# Designing a minibinder against a Pedomonas invasion associated locus B family protein

The target is an invasion associated locus B family protein from Pedomonas.

Target sequence: MPHFRALFAPPAPNMVALGLTACALLMAAPTAKAKEAIGAYGDWAAFRDEAEGKCYIVSPPSQTRASARNIRRGAAALSVGVWPGKKIDGQVYAEVGFNMDAGKPVTLKVGSRSFTLLPDGESAWAENGGADETIVGALRRGSTAEVSSTSTRGTQVTDRYSLKGFSAALDAARRACSGKNGAKNGG

Starting minibinder: QKTKKEKNIEALREMRASYQKRYIEPLQKVAASDDDDEDEYEFILSEYEQMEEFFESIFESVQ

In silico complex, binder last:
């Protein structure tokens, strides 16, 4: 927890507080643009984020049901991340586009299978890596998935996702980031 | 003639067009057949905007 009081030269009040924050943000921003499209596979897109050393697949909802019509939300998506440097080979997460009620369950249904996701703001995550692995297996075998959540305003929302192309997209992301992509794998 | 980047961008545009046809257009047809219920209009607008925000996000910074 660094404290950078010693080298301030505060010629203006707004420069003192924002200067530290702005300097940190400016140093992080200039070259962090490394997102590449791997491709589109049915209803799924795959990307490589070279700067973060990760790949991911993502799809938007193909149908939505809601208990009220005024849901007023940002982008919704279901995603699977691959992050070899963190030994993550299939992290499942959902984005719902609104703040979720943390006291309400979030469920992911694939066929007859139902899984619990843990809400955190507008995102929901599998409980652990074992849950991730089980969910990915279900997604590979399924045709649709449904994510159900509740907003802080009490609106219940169910997003349906097509799984057409899920396995192909995930395989492509794993190949790109797991050392069997086009990059050298010297062993 | 097309580069790998151009082929990938084209595939993403086709994905967007397919989603507009399969998801957004049916919603717009339902709205046209209703009494122009303000709540239904708000729902359609919200779903259009979330889809647009999604596709803007996936096109952003693509190399």

All structures and binding effects described here come from computation rather than measurement.

## Trial 1: Y23A + F54L + E60L + Q63M

Y23A + F54L + E60L + Q63M is predicted to impair binding severely. In the starting design, Y23 in the binder's first helix rests against target S62 and Q63, while F54 in the second helix covers target V58, S59, P60 and A77. Binder E60 and Q63 lie by target K35. The variant cannot be placed reliably on the target. Losing the aromatic rings is a plausible cause, though no replacement is tested alone. The starting design remains the running best.

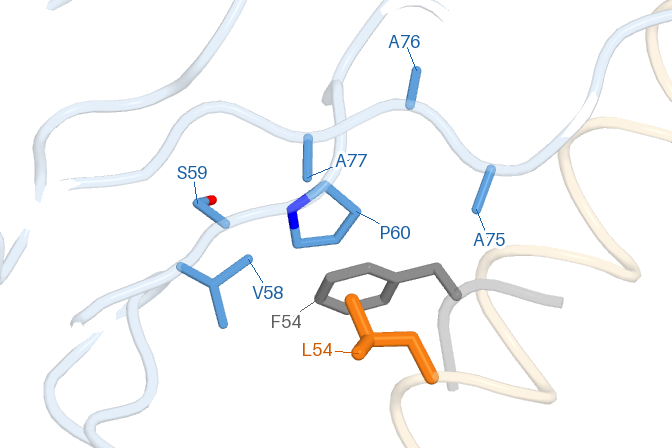
F54L beside target V58, S59, P60 and A77, with the old side chain gray, the new one orange and target residues blue. Here and below, any dashes link polar atoms that lie close in one sampled model; the text goes by what most predictions agree on, which may be fewer bonds.

## Trial 2: N8R + R22S

N8R + R22S comes out far behind in the prediction. Binder N8 hydrogen-bonds to the backbone of target A37, and binder R22 forms a salt bridge with target D43. Serine cannot supply that positive charge, and arginine is much longer than asparagine. Either could explain why no convincing complex emerges.

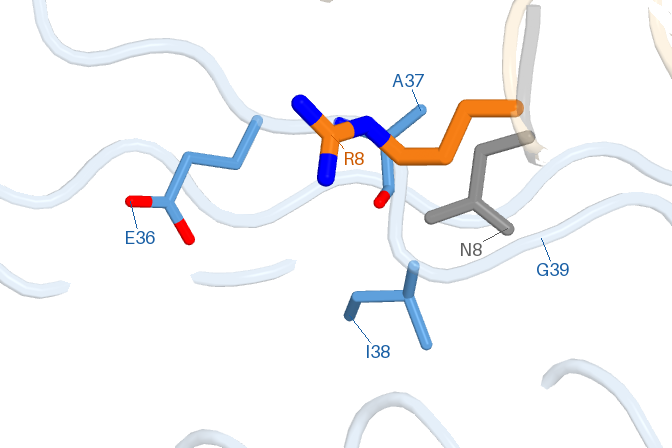
N8R near target E36, A37 and I38, laid onto the earlier design's pose.

## Trial 3: N8T + Y19Q + E47W + V62T

With N8T + Y19Q + E47W + V62T, the modelled interface deteriorates sharply. Binder Y19 lies against target D43 and P60, and binder V62 against target K35. Binder E47 hydrogen-bonds to target T64 and pairs with target R73, a charge pairing tryptophan cannot make. With binder N8 altered as well, the binding mode becomes uncertain and the blame cannot be assigned.

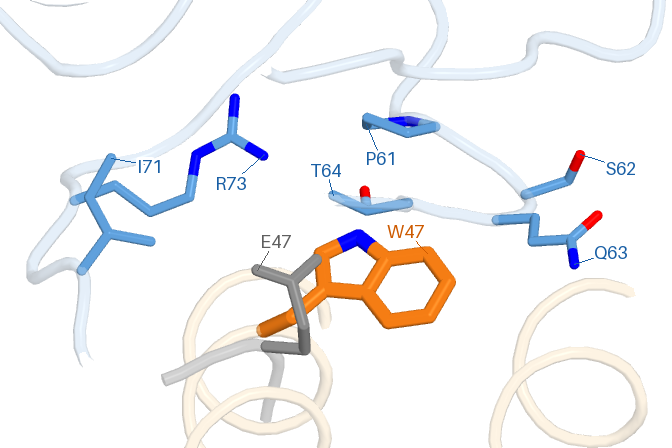
E47W among target Q63, T64, I71 and R73.

## Trial 4: N8D + D39N

N8D + D39N is computed to be strongly unfavorable, leaving no dependable model of the complex. Both replacements preserve size but change chemistry. At binder position 8, aspartate cannot donate a hydrogen bond to the target backbone as asparagine can. At binder position 39, asparagine removes a negative charge beside target R69. Either loss may matter.

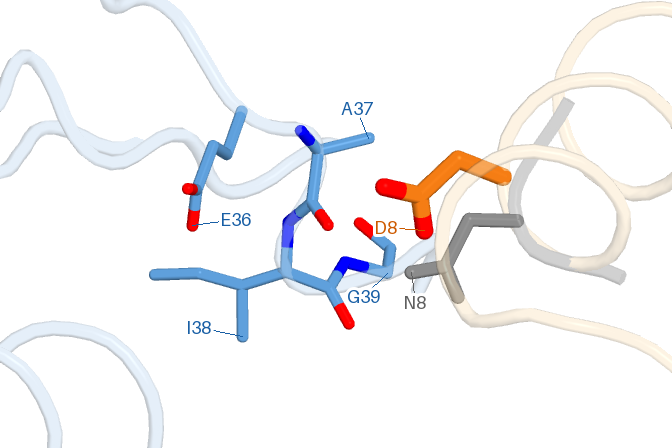
N8D by target A37, I38 and G39, superimposed on the earlier design's pose.

## Trial 5: L12E + E42R

L12E + E42R leaves predicted binding essentially unchanged. Binder L12 lies against target F47, whereas E12 only grazes target A40. Binder R42 gives up the salt bridge E42 makes with target R72, and binder N8 loses its hold on target A37. New contacts may compensate: binder A11 meets target A40, and binder Y19 and Y23 reach target P61. The starting design is still the running best.

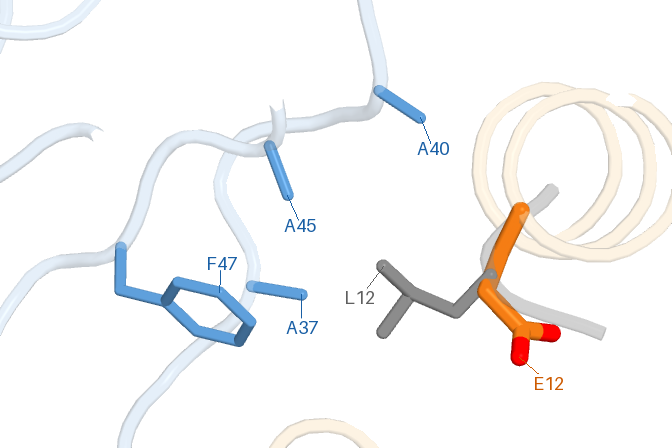
L12E with target A37, A40, A45 and F47.

## Trial 6: I58K + E60K

I58K + E60K is predicted to boost binding greatly. Binder K58 stays against target F47, as a lysine's long hydrocarbon stem allows, although this position's backbone hydrogen bond to target K35 disappears. Binder E60 only brushes target K35, and K60 has no lasting partner.

Elsewhere, binder A11 and F43 gain contact with target A40 and A66, respectively, and binder Y23 hydrogen-bonds to the backbone of target P61. Binder E53 leaves target G74 and A75. These shifts do not clearly explain so large a gain. Both lysines are carried forward in the new running best.

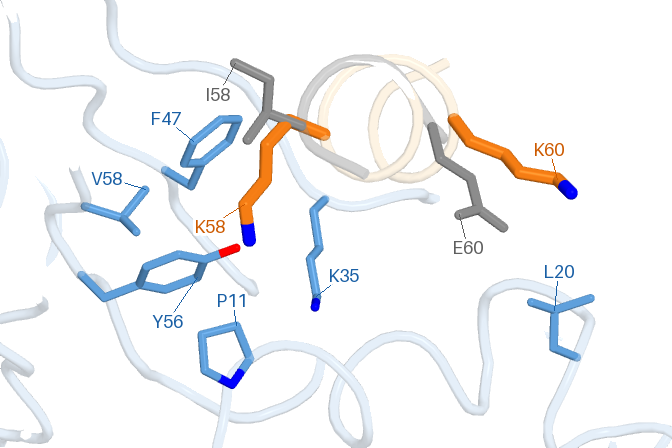
I58K and E60K with target K35, F47, Y56 and V58.

## Trial 7: L12V + M15Q + Y19M + Q50I

L12V + M15Q + Y19M + Q50I falls far behind the running best in the prediction, with no trustworthy placement. Binder L12, M15 and Y19 form a stripe along the first helix, covering target F47, A40, D43, W44 and P60. Making that stripe smaller or more polar may loosen its fit. Isoleucine also cannot reproduce the side-chain hydrogen bonding of binder Q50, which engages the backbone of target R73 and A75.

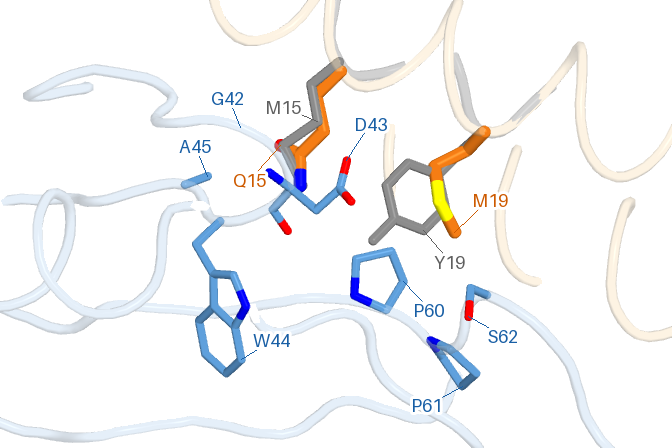
M15Q and Y19M near target D43, W44 and P60, laid onto the earlier design's pose.

## Trial 8: N8F + M15L

N8F + M15L is predicted to diminish binding substantially. Binder F8 touches target A37, G39 and F47 but lacks the hydrogen bonds N8 makes to the backbone of target A37 and I38. Binder L15 keeps only target D43, losing methionine's reach to target A40 and W44. The binder shifts, and its A11 and L12 lose their contacts too. Extra hydrophobic surface seems a poor trade for the original fit.

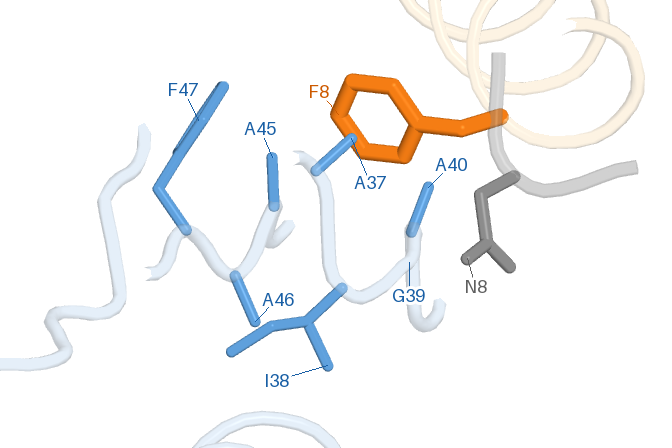
N8F alongside target A37, I38, G39 and F47.

## Trial 9: I9N + E40D + Q50K + K58L

The modelled interface deteriorates badly with I9N + E40D + Q50K + K58L, and the binder's position is unresolved. Binder I9 has no regular target partner, but E40 forms a salt bridge with target R69 that a shorter aspartate may struggle to keep. Q50K brings positive charge near target R73, while K58L removes the lysine on target F47. These effects cannot be separated.

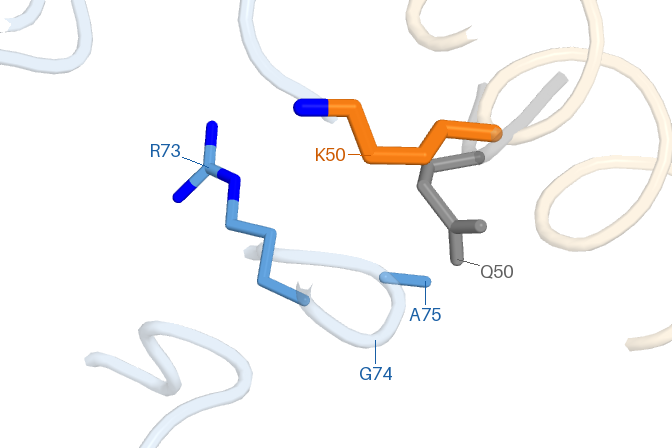
Q50K next to target R73, G74 and A75, superimposed on the earlier design's pose.

## Trial 10: R22A + Y23H + E40K + K58R

R22A + Y23H + E40K + K58R is computed to be highly unfavorable. Alanine removes binder R22's pairing with target D43, and lysine reverses the charge of binder E40 opposite target R69. The binder residues contacting target P61 and F47, Y23 and K58, change too. No credible arrangement is found, plausibly because charge complementarity suffers on both helices.

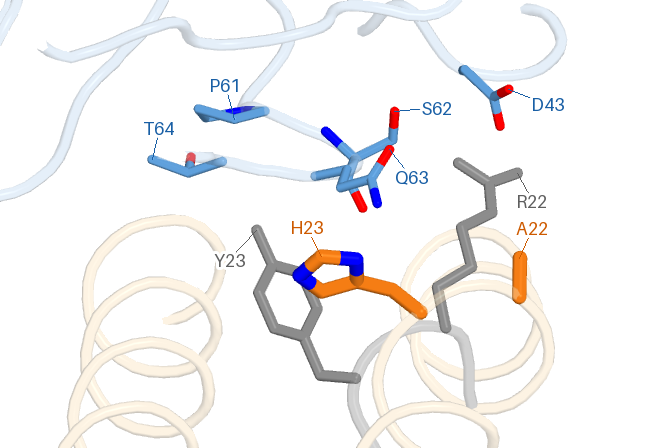
Y23H and R22A near target D43, P61 and S62, laid onto the earlier design's pose.

## Trial 11: N8R + V62I

N8R + V62I is predicted to impair binding heavily. Binder R8 still hydrogen-bonds to the backbone of target A37 and I38 and adds a salt bridge with target E36, but fits against less of that strand. Binder I62 touches only target A37, where valine also reaches K35, E36 and F47. Farther away, binder E40 loses its salt bridge to target R69, and binder F54 leaves target A77. The new charge pair may come at the expense of the overall fit.

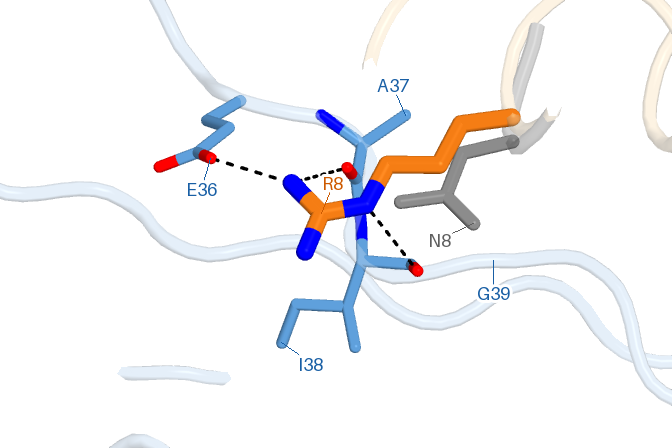
N8R with target E36, A37, I38 and G39.

## Trial 12: D39E + Q50N

D39E + Q50N comes out ahead in the prediction. Binder D39 merely touches target R69, whereas the longer E39 forms a salt bridge with it. Binder N50 keeps a hydrogen bond to the backbone of target R73, drops the one to A75, and nestles against G74 and A75. Better reach toward the arginine is an appealing explanation, but either replacement could contribute. Both join the running best.

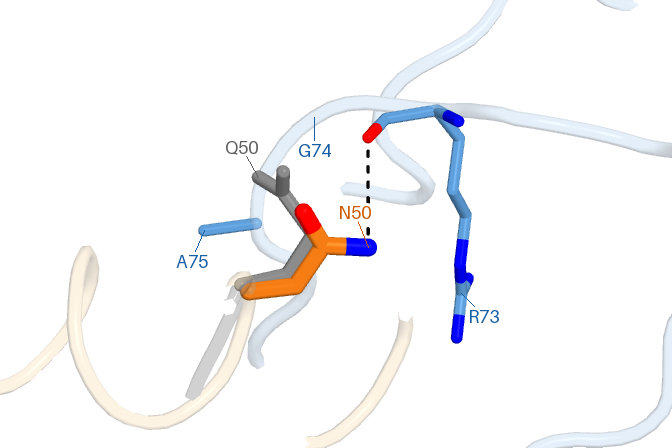
Q50N against target R73, G74 and A75.

## Trial 13: D37L + S46D + F54L + S61W

D37L + S46D + F54L + S61W is predicted to diminish binding drastically, and no reliable complex results. Binder D37, in the loop between the helices, pairs with target R69, which leucine cannot do. Binder S46 borders target R72, and binder S61 bonds backbone to backbone with target K35. F54L again removes the ring over target V58 and P60. Its presence in another poor variant suggests that the ring matters, without proving it.

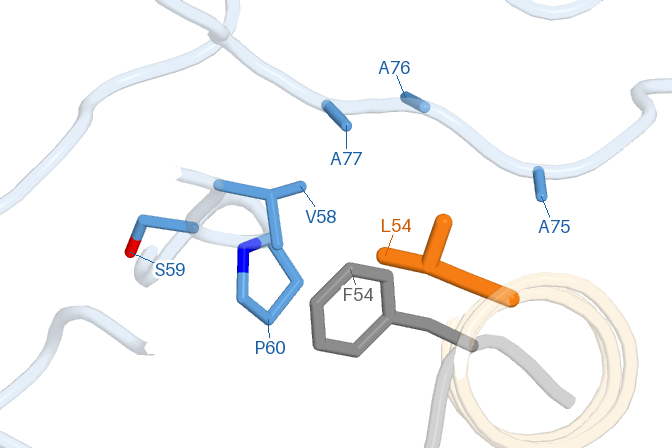
F54L facing target V58, S59, P60 and A77.

## Trial 14: Y19F + P26Q + S61E + V62I

With Y19F + P26Q + S61E + V62I, the modelled interface improves. Binder F19 keeps a ring against target D43, P60 and S62, so tyrosine's lost hydrogen bond to target S59 appears dispensable. Binder P26 has no consistent contact, but Q26 hydrogen-bonds to the backbone of target S62 and leans on target Q63.

Binder E61 retains the backbone bond to target K35 and now rests against that residue, while binder K58 gains a hydrogen bond to target Y56. Binder I62 keeps valine's contacts, hinting that N8R was the larger problem in trial 11. All four replacements enter the running best.

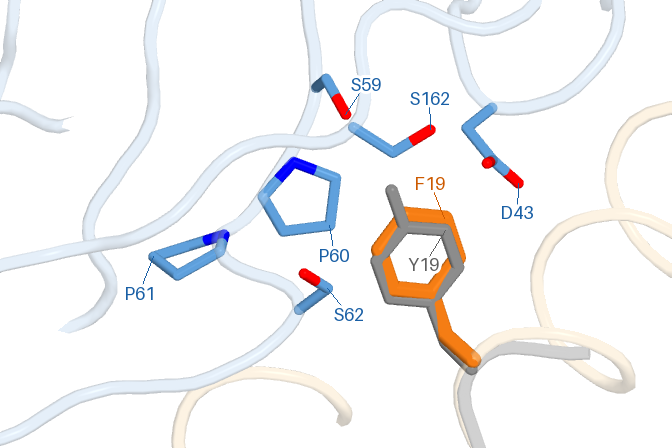
Y19F among target D43, S59, P60 and S62.

## Trial 15: F43V + K58W

F43V + K58W is computed to be unfavorable. Binder F43 spreads across target T64, R65, A66, R69 and I71, while the small V43 only skims T64 and I71. Binder W58 contacts target A45, F47 and V58 but loses the hydrogen bond to target Y56. Binder E61 gains a salt bridge to target K35 as binder E40 loses its own to target R69. The added bulk at position 58 apparently cannot offset these losses.

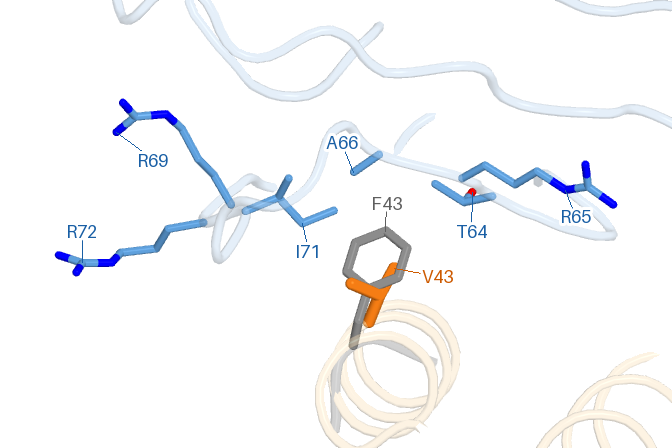
F43V with target T64, R65, A66, R69 and I71.

## Trial 16: F19K + S46Q

F19K + S46Q is predicted to impair binding. Binder K19 still touches target D43 and P60 and hydrogen-bonds to the P60 backbone, but loses target S62 and forms no salt bridge with D43. Binder Q46 hardly reaches target R72, which serine contacts. Binder Y23, Q26 and E39 also lose contacts, suggesting a looser fit around target S62, Q63 and R69.

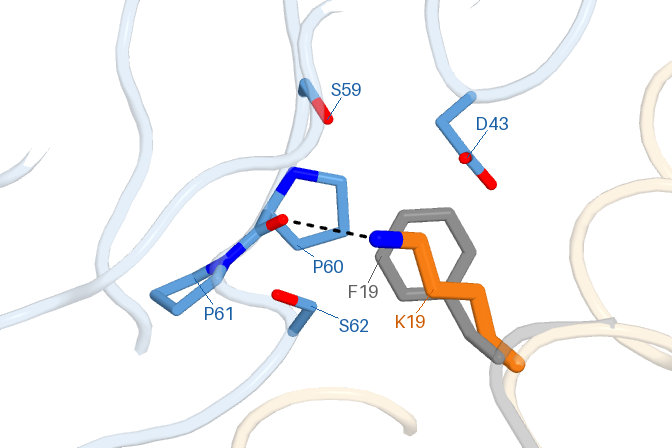
F19K beside target D43, P60 and S62.

## The final design

The overall best comes from trial 14 and carries Y19F + P26Q + D39E + Q50N + I58K + E60K + S61E + V62I. Its interface is modelled with confidence, and it is predicted to bind far better than the starting design.

Final sequence: QKTKKEKNIEALREMRASFQKRYIEQLQKVAASDDDDEEEYEFILSEYENMEEFFESKFKEIQ

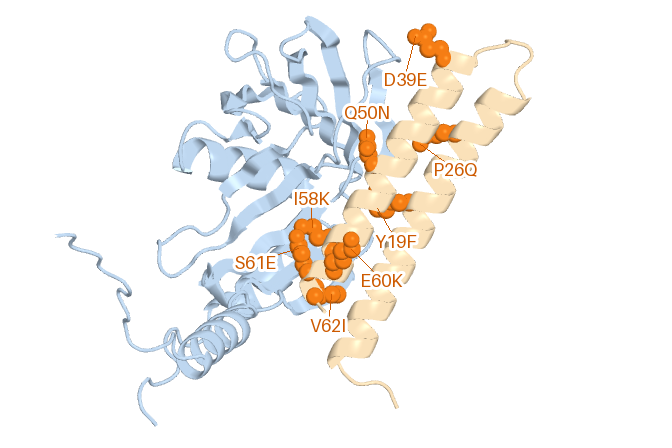
The whole final complex, with the target pale blue, the binder pale orange and side chains that differ from the start as orange spheres.

## What this target wants from a binder

Because the replacements come in groups, preferences at single positions are inferences. On the binder's first helix, the predictions favor a compact amide, N8, against the backbone of target A37 and I38, and flexible M15 over target A40 and W44. They favor rings at binder positions 19 and 23 along target P60 to S62, R22 opposite target D43, and polar Q26 by target S62.

On the second helix, they favor binder glutamates at 39, 40 and 47 facing target R69 and R73, and a small amide at 50 for the backbone of target R73. Binder F43 supplies a broad ring near target T64 and I71, as F54 and F55 do at target P60. Binder K58 suits target F47 and Y56, accompanied by K60, with E61 and hydrophobic I62 beside target K35.

The predictions argue against replacing binder N8, shrinking the aromatic side chains, or removing the charges facing target D43, R69 and R73. Binder L12 and E42 seem more forgiving. Above all, they favor preserving the fit of both helices over adding a contact that disturbs it.